The target was an HTH merR-type domain-containing protein from Actinomycetes.

Target sequence: MTVDGTMHIGELAERTGLSLRSLRHWDELGLVHASGRTEGGFRLYSEADEQRVRLIMSMKPFGFTLEELAELADAIEAAPADPLSALPDERATWFRDEMQRRRDKLARQLEDADELLERIRPS

Starting nanobody, numbered sequentially along the chain: QVQLVESGGGSVQPGESLRLSCQASGRGFRFMVFAWYRQAPGKQRELVARISLNGYETYGDSAWGRFTISRDNTRNTVYLQMTSLNVEDTAVYYCNGLRLSLDPDESDEEYWGRGTQVTVSS

Predicted structure:
Amino acid sequence: MTVDGTMHIGELAERTGLSLRSLRHWDELGLVHASGRTEGGFRLYSEADEQRVRLIMSMKPFGFTLEELAELADAIEAAPADPLSALPDERATWFRDEMQRRRDKLARQLEDADELLERIRPS
Amino acid sequence: QVQLVESGGGSVQPGESLRLSCQASGRGFRFMVFAWYRQAPGKQRELVARISLNGYETYGDSAWGRFTISRDNTRNTVYLQMTSLNVEDTAVYYCNGLRLSLDPDESDEEYWGRGTQVTVSS
Repeated sequence: MTVDGTMHIGELAERTGLSLRSLRHWDELGLVHASGRTEGGFRLYSEADEQRVRLIMSMKPFGFTLEELAELADAIEAAPADPLSALPDERATWFRDEMQRRRDKLARQLEDADELLERIRPS
Repeated sequence: QVQLVESGGGSVQPGESLRLSCQASGRGFRFMVFAWYRQAPGKQRELVARISLNGYETYGDSAWGRFTISRDNTRNTVYLQMTSLNVEDTAVYYCNGLRLSLDPDESDEEYWGRGTQVTVSS
């Protein structure tokens, strides 16, 4: 199925752990885009496409909208050493602040889970 | 939050043309599906045209062959070019937008404009 670093959508789903239905949906939205097609018209994905899927999956817990996910993913791909430099100043500030806020929310949720686990520990 | 504002309506004679515009405010235009609907007095609201986020167009029976929907992602604007207008086209025309969700199982967010009146009379 994979030849020379390309793969069909089924293998991409297996490699990333994203459901086939979600991956098709993301491709249809243009959030992820196949790099090529077979003679029969089946989509072909590259290693770079796999990395983009993994990147978007990692951002999902933060609750960003489609436009925000695309914006941030594009920035990271364009300027890996300093992603926010690829954005207008206003957007860079917003992402920096919002990412911090959402990270802090996730941290509090983890603390709450730790407390619950302690409460259900046998005495 | 997305706000949709229609413009370009007015009174015209049969056979004339009009171009409606729908300006979308807010973020996320790229990931929206847009449509024009119309409602004549005493009738149900009906689809006129729809355009997907990648530009694929579909048309209601009444609009086929006479109307063209288009979108300009740089101006956050959707258009309805109407030609060969007749009296039956008299209606309030509404811009509709669906903001698509990342998860295919979640409901899309639907937005409506307030409408713009199109009147075709001799």

All structures and effects described here came from computation, not from experiment.

The L100T mutant behaved as a compromised binder in the predictions, and the starting design remained the parent sequence. In the binder's CDR3 loop, L100 had rested against the target's L29. With threonine there, no reliable binding pose emerged. Threonine is shorter and more polar, so it probably covered that hydrophobic side chain less well.

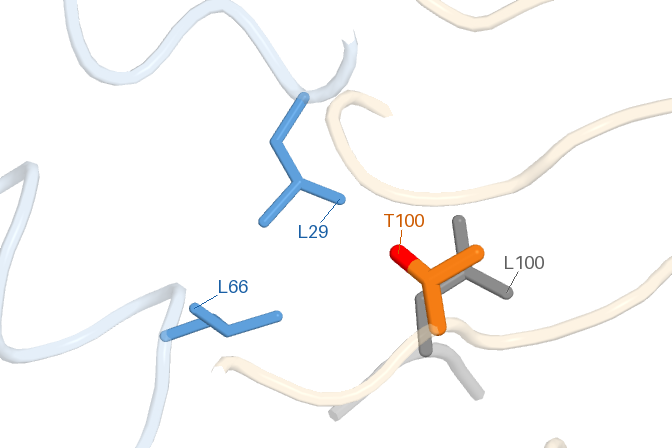
L100T beside the target's L29 and L66, with the old side chain in gray, the new one in orange and target residues in blue. Only one of the repeated predictions is pictured each time, with dashes for its possible hydrogen bonds; the discussion ignores those that don't recur across predictions.

With L102A and D105V, both in CDR3, binding was expected to decrease relative to the parent sequence. The binder's L102 had nestled among the target's W26, K60, L66 and L69 and made a backbone hydrogen bond to W26, while D105 had formed a salt bridge with the target's R21. The mutant could not be placed with confidence. Alanine removes most of leucine's bulk and valine removes the charge, so either could have been responsible.

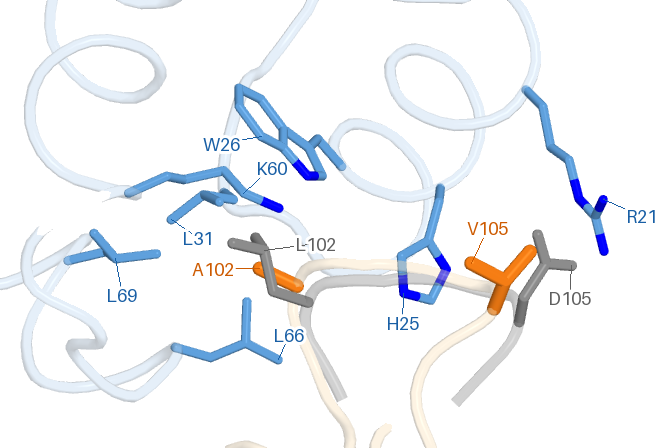
L102A and D105V with the target's R21, H25, W26, L31, K60, L66 and L69.

The S101D and D105S mutant's predicted engagement with the target faded. The binder's S101 had made a backbone hydrogen bond to the target's H25, and D105 had paired with the target's R21. This mutant shifted the negative charge four positions along the loop, and its pose was uncertain. The new aspartate apparently could not stand in for the old one, though it may also have been unwelcome in its own right.

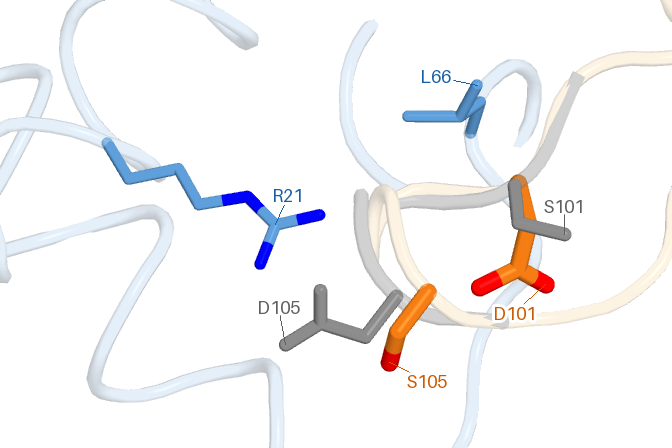
S101D and D105S with the target's R21 and L66.

When L100Y and S101F were applied, predicted binding went up, and this mutant became the parent sequence. The two aromatic residues kept their predecessors' contacts: Y100 lay against the target's L29, and F101 retained the backbone hydrogen bond to the target's H25.

The contacts that differed were elsewhere. The binder's R99 gained a salt bridge to the target's E67, while R27 and G28 in CDR1 lost their bonds to it. The binder's R30 gained a salt bridge to the target's D74, though it also came near the positively charged R52 of the target. The larger side chains may have resettled the loops, but neither change could be credited alone.

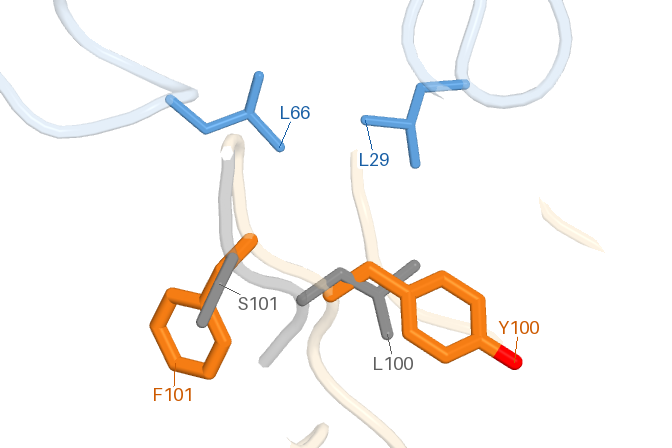
L100Y and S101F with the target's L29 and L66.

D105L behaved as a severely compromised binder in the model. Leucine cannot replace the aspartate's salt bridge with the target's R21, and no dependable pose was found. Because this change came alone, it showed that position 105 mattered, most likely because the arginine favored a negatively charged partner.

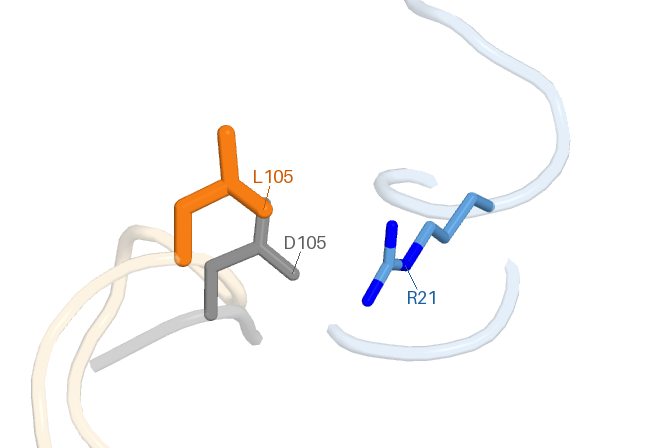
D105L beside the target's R21.

With F101H and D105S, binding was expected to fall far below that of the parent sequence. The binder's F101 had bonded to the target's H25 through its backbone, which histidine could in principle also do. Serine at 105, however, lacked the charge to pair with the target's R21. That was a plausible cause, but the pose was too uncertain to clear the histidine.

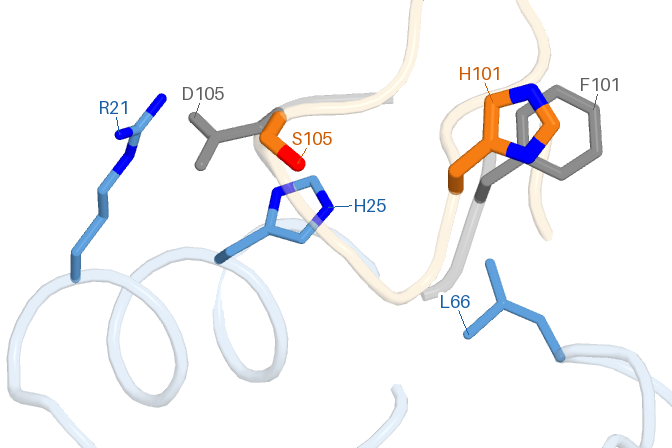
F101H and D105S with the target's R21, H25 and L66.

The R99K mutant's engagement with the target likely weakened. In CDR3, R99 had formed a salt bridge with the target's E67, and the lysine version had no well-defined pose. Positive charge alone seemed insufficient. Arginine reaches slightly farther and can offer a carboxylate two hydrogen bonds at once, which may have mattered here.

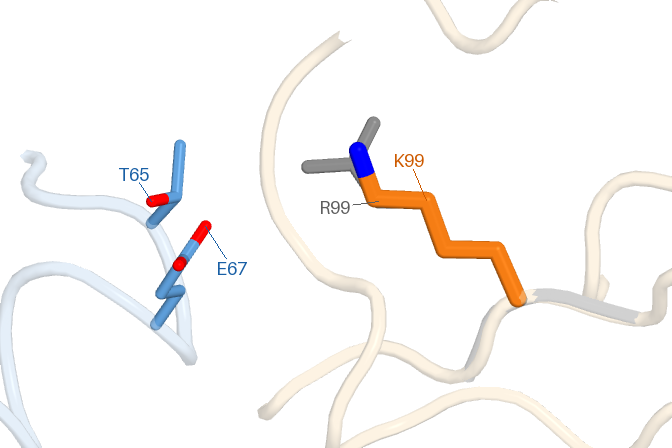
R99K with the target's T65 and E67.

When F31P and D105E were applied, predicted binding dropped sharply. The binder's F31, in CDR1, had pressed against the target's L29, L66, E67 and A70, and D105 had paired with the target's R21. The model could not settle on a pose. Glutamate preserved the charge, whereas proline removed the aromatic ring and constrained the backbone, making it the likelier culprit.

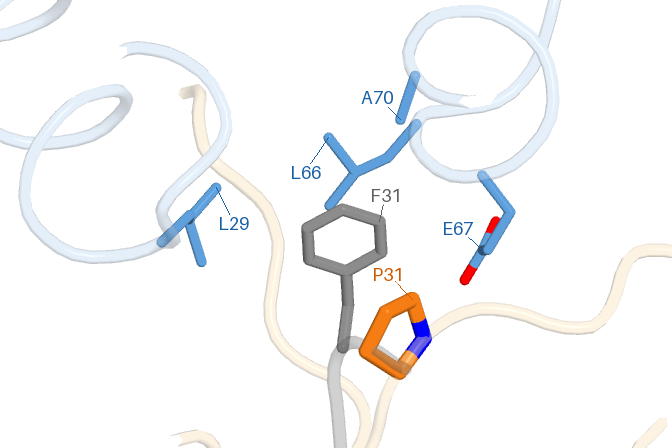
F31P laid onto the earlier design's pose, with the target's L29, L66, E67 and A70.

The P104V and D105N mutant was predicted to be a much poorer binder. The binder's P104 had sat against R21, S22 and H25 on a target helix, right next to the salt bridge from D105 to that same arginine. No trustworthy pose remained. Valine gives up proline's rigidity, and asparagine keeps aspartate's shape without its charge, so both could have loosened this stretch of CDR3.

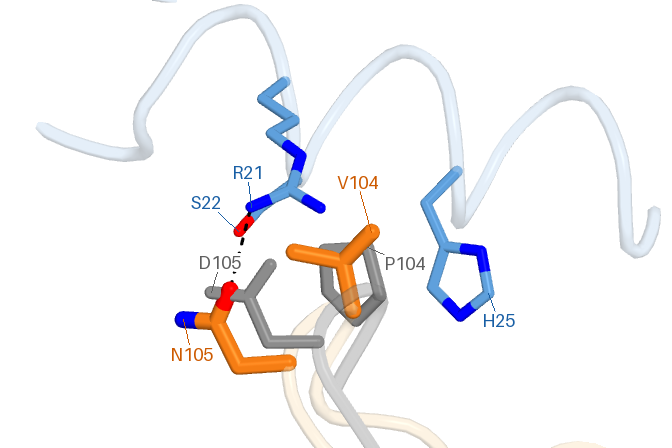
P104V and D105N with the target's R21, S22 and H25.

With Y100G and D105T, binding was expected to decrease steeply. Glycine left no side chain where the binder's Y100 had met the target's L29, and threonine offered no charge to the target's R21. The mutant had no convincing pose, which was consistent with removing two contacts at once, although their shares of the loss were unknown.

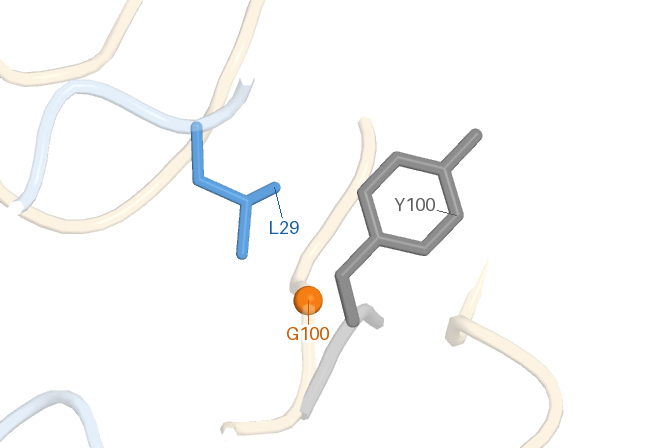
Y100G beside the target's L29.

The F31Y mutant's predicted engagement with the target faded dramatically. The binder's F31 had fitted among the target's L29, L66, E67 and A70, and adding a single hydroxyl left the complex without a reliable pose. This suggested a snug, largely nonpolar site with little room for an extra atom or no good partner for a polar one.

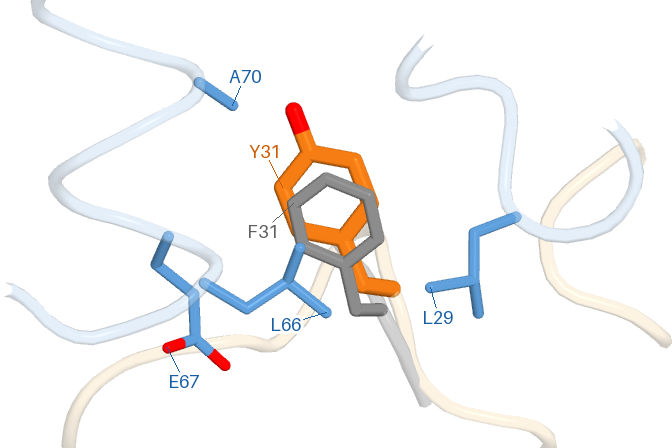
F31Y laid onto the earlier design's pose, with the target's L29, L66, E67 and A70.

When R30L and F31W were applied to CDR1, computed binding went far down. Leucine removed the binder's salt bridge to the target's D74, along with the possible repulsion from the target's R52. Tryptophan put a larger ring where phenylalanine had touched the target's L29, L66, E67 and A70. The pose was unresolved, and either crowding or the lost charge pair could have explained it.

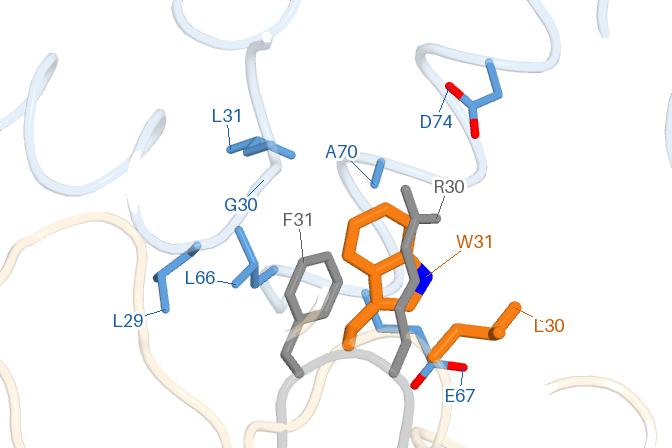
R30L and F31W with the target's L29, G30, L31, L66, E67, A70 and D74.

The Y100F and L102V mutant behaved as a badly weakened binder in the predictions. The binder's Y100 had leaned on the target's L29. Its L102 had filled the space among the target's W26, K60, L66 and L69, with backbone hydrogen bonds to H25 and W26. No firm pose was obtained. Phenylalanine kept the ring at 100, so suspicion fell more on the shorter valine, though the lost hydroxyl could also have counted.

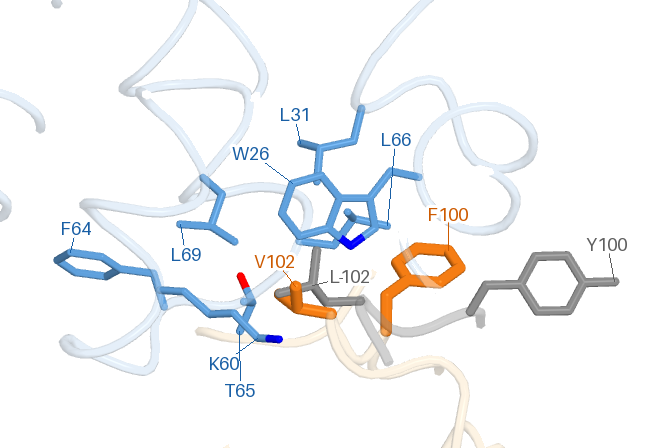
Y100F and L102V with the target's W26, L31, K60, F64, T65, L66 and L69.

With R27I and R30L, binding was expected to decline greatly. These CDR1 arginines had formed salt bridges, R27 with the target's E71 and R30 with the target's D74, and R27 had also lain against the target's R91. Each sat near a target arginine, but relieving that repulsion brought no evident benefit, and the pose became uncertain. Hydrophobic residues probably suited this acidic stretch of helix poorly.

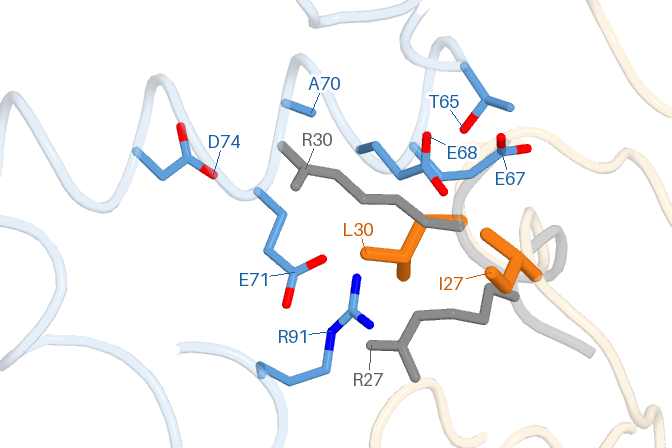
R27I and R30L laid onto the earlier design's pose, with the target's T65, E67, E68, A70, E71, D74 and R91.

The G28P and D105E mutant's engagement with the target likely remained steady, and the parent sequence was retained. The binder's G28 had only grazed the target's E67, whereas proline packed against it. E105 preserved the salt bridge to the target's R21. Either acid therefore seemed workable at 105, pointing back to F31P as the problem in the earlier pairing, although a gain from one change here could have masked a cost from the other.

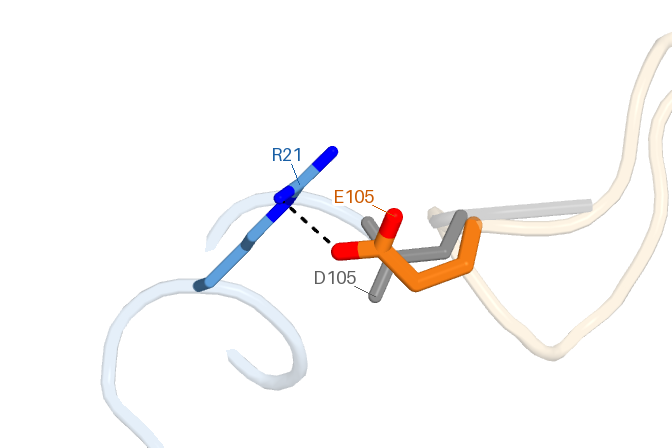
D105E beside the target's R21.

When G28A was applied alone, predicted binding went up, and the mutant became the parent sequence. Alanine's methyl group turned a glancing contact with the target's E67 into real packing. Alanine also restricts the backbone more than glycine does, which may have steadied CDR1. Proline had made the same contact without a net gain, but its accompanying change prevented a clean comparison.

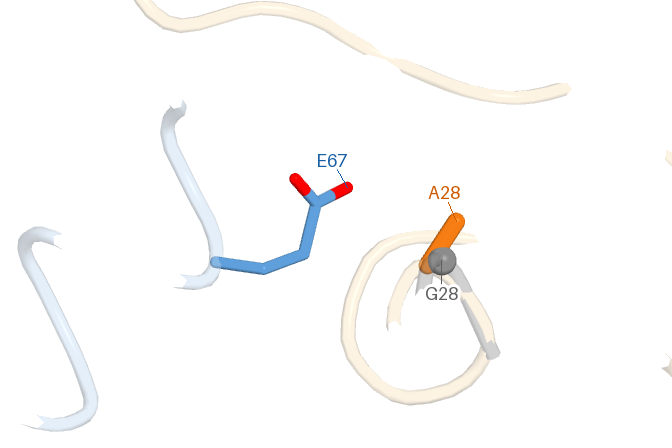
G28A beside the target's E67.

The L53I and Y56G mutant, changed in CDR2, was modelled as an improved binder and became the parent sequence. The binder's I53 lay against the target's L29 as leucine had, and neither residue at 56 made lasting contact with the target. Two new contacts appeared elsewhere: the binder's N54 hydrogen-bonded to the backbone of the target's E28, and the binder's F31 reached the target's L31. Isoleucine's shape or glycine's flexibility may have let the loop sit closer, but their effects were not separated.

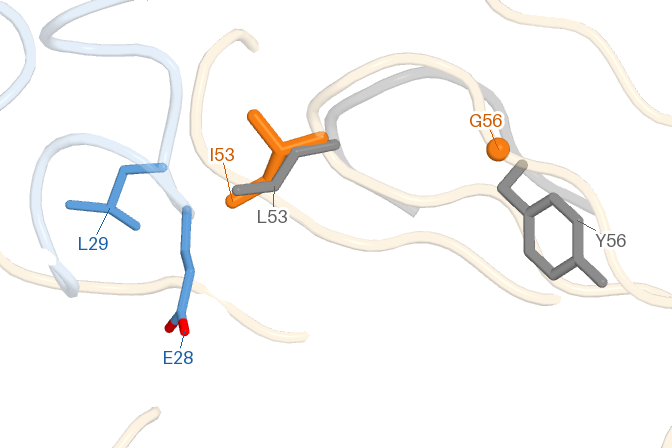
L53I and Y56G with the target's E28 and L29.

With I53T and L102F, binding was expected to fall far below that of the parent sequence, which was kept. The binder's T53 still touched the target's L29 and added hydrogen bonds to the backbone of the target's E28 and L29. F102 kept the target's W26, K60 and L69 and reached its I56, but lost the packing on L66 and the backbone bond to H25. The larger ring may have displaced CDR3, or threonine may have been too polar for its spot. The new contacts evidently did not compensate.

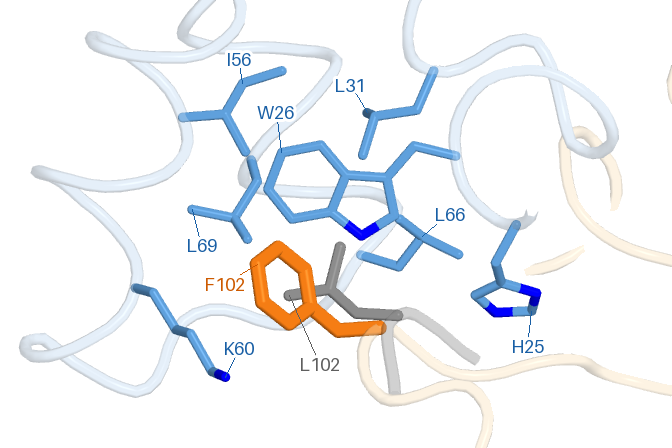
L102F with the target's H25, W26, L31, I56, K60, L66 and L69.

The best design overall carried G28A, L53I, Y56G, L100Y and S101F. It was predicted to bind far better than the starting nanobody, with a confidently modelled interface.

Final sequence: QVQLVESGGGSVQPGESLRLSCQASGRAFRFMVFAWYRQAPGKQRELVARISINGGETYGDSAWGRFTISRDNTRNTVYLQMTSLNVEDTAVYYCNGLRYFLDPDESDEEYWGRGTQVTVSS

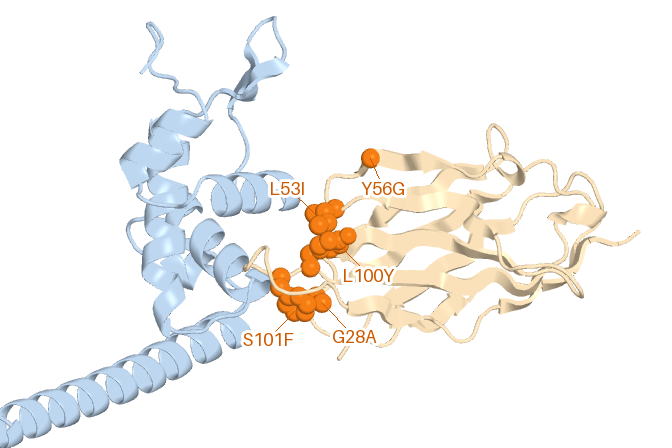
The final complex, with the target in pale blue, the binder in pale orange and the side chains that differ from the start as orange spheres.

For this target, the predictions favored a closely fitted hydrophobic center. That meant phenylalanine at binder position 31, against the target's L29, L31, L66, E67 and A70, and leucine at 102, among the target's W26, K60, L66 and L69. Isoleucine at 53 and tyrosine at 100 also covered the target's L29. The best design added phenylalanine at 101, alanine at 28 and glycine at 56, and kept P104 against the target's R21, S22 and H25. Hydrogen bonds linked the binder's backbone at 101 and 102 to the target's H25 and W26, and its N54 to the backbone of the target's E28.

Around that center, the predictions favored matched charges: an acid at binder position 105 for the target's R21, arginine at 99 for the target's E67, and the CDR1 arginines kept, with R30 facing the target's D74. They disfavored tyrosine at 31, lysine at 99, threonine at 100 and leucine at 105, each tested alone. Every mutant that removed the acid at 105, or replaced F31 or L102, was predicted to bind worse, though most carried a second change.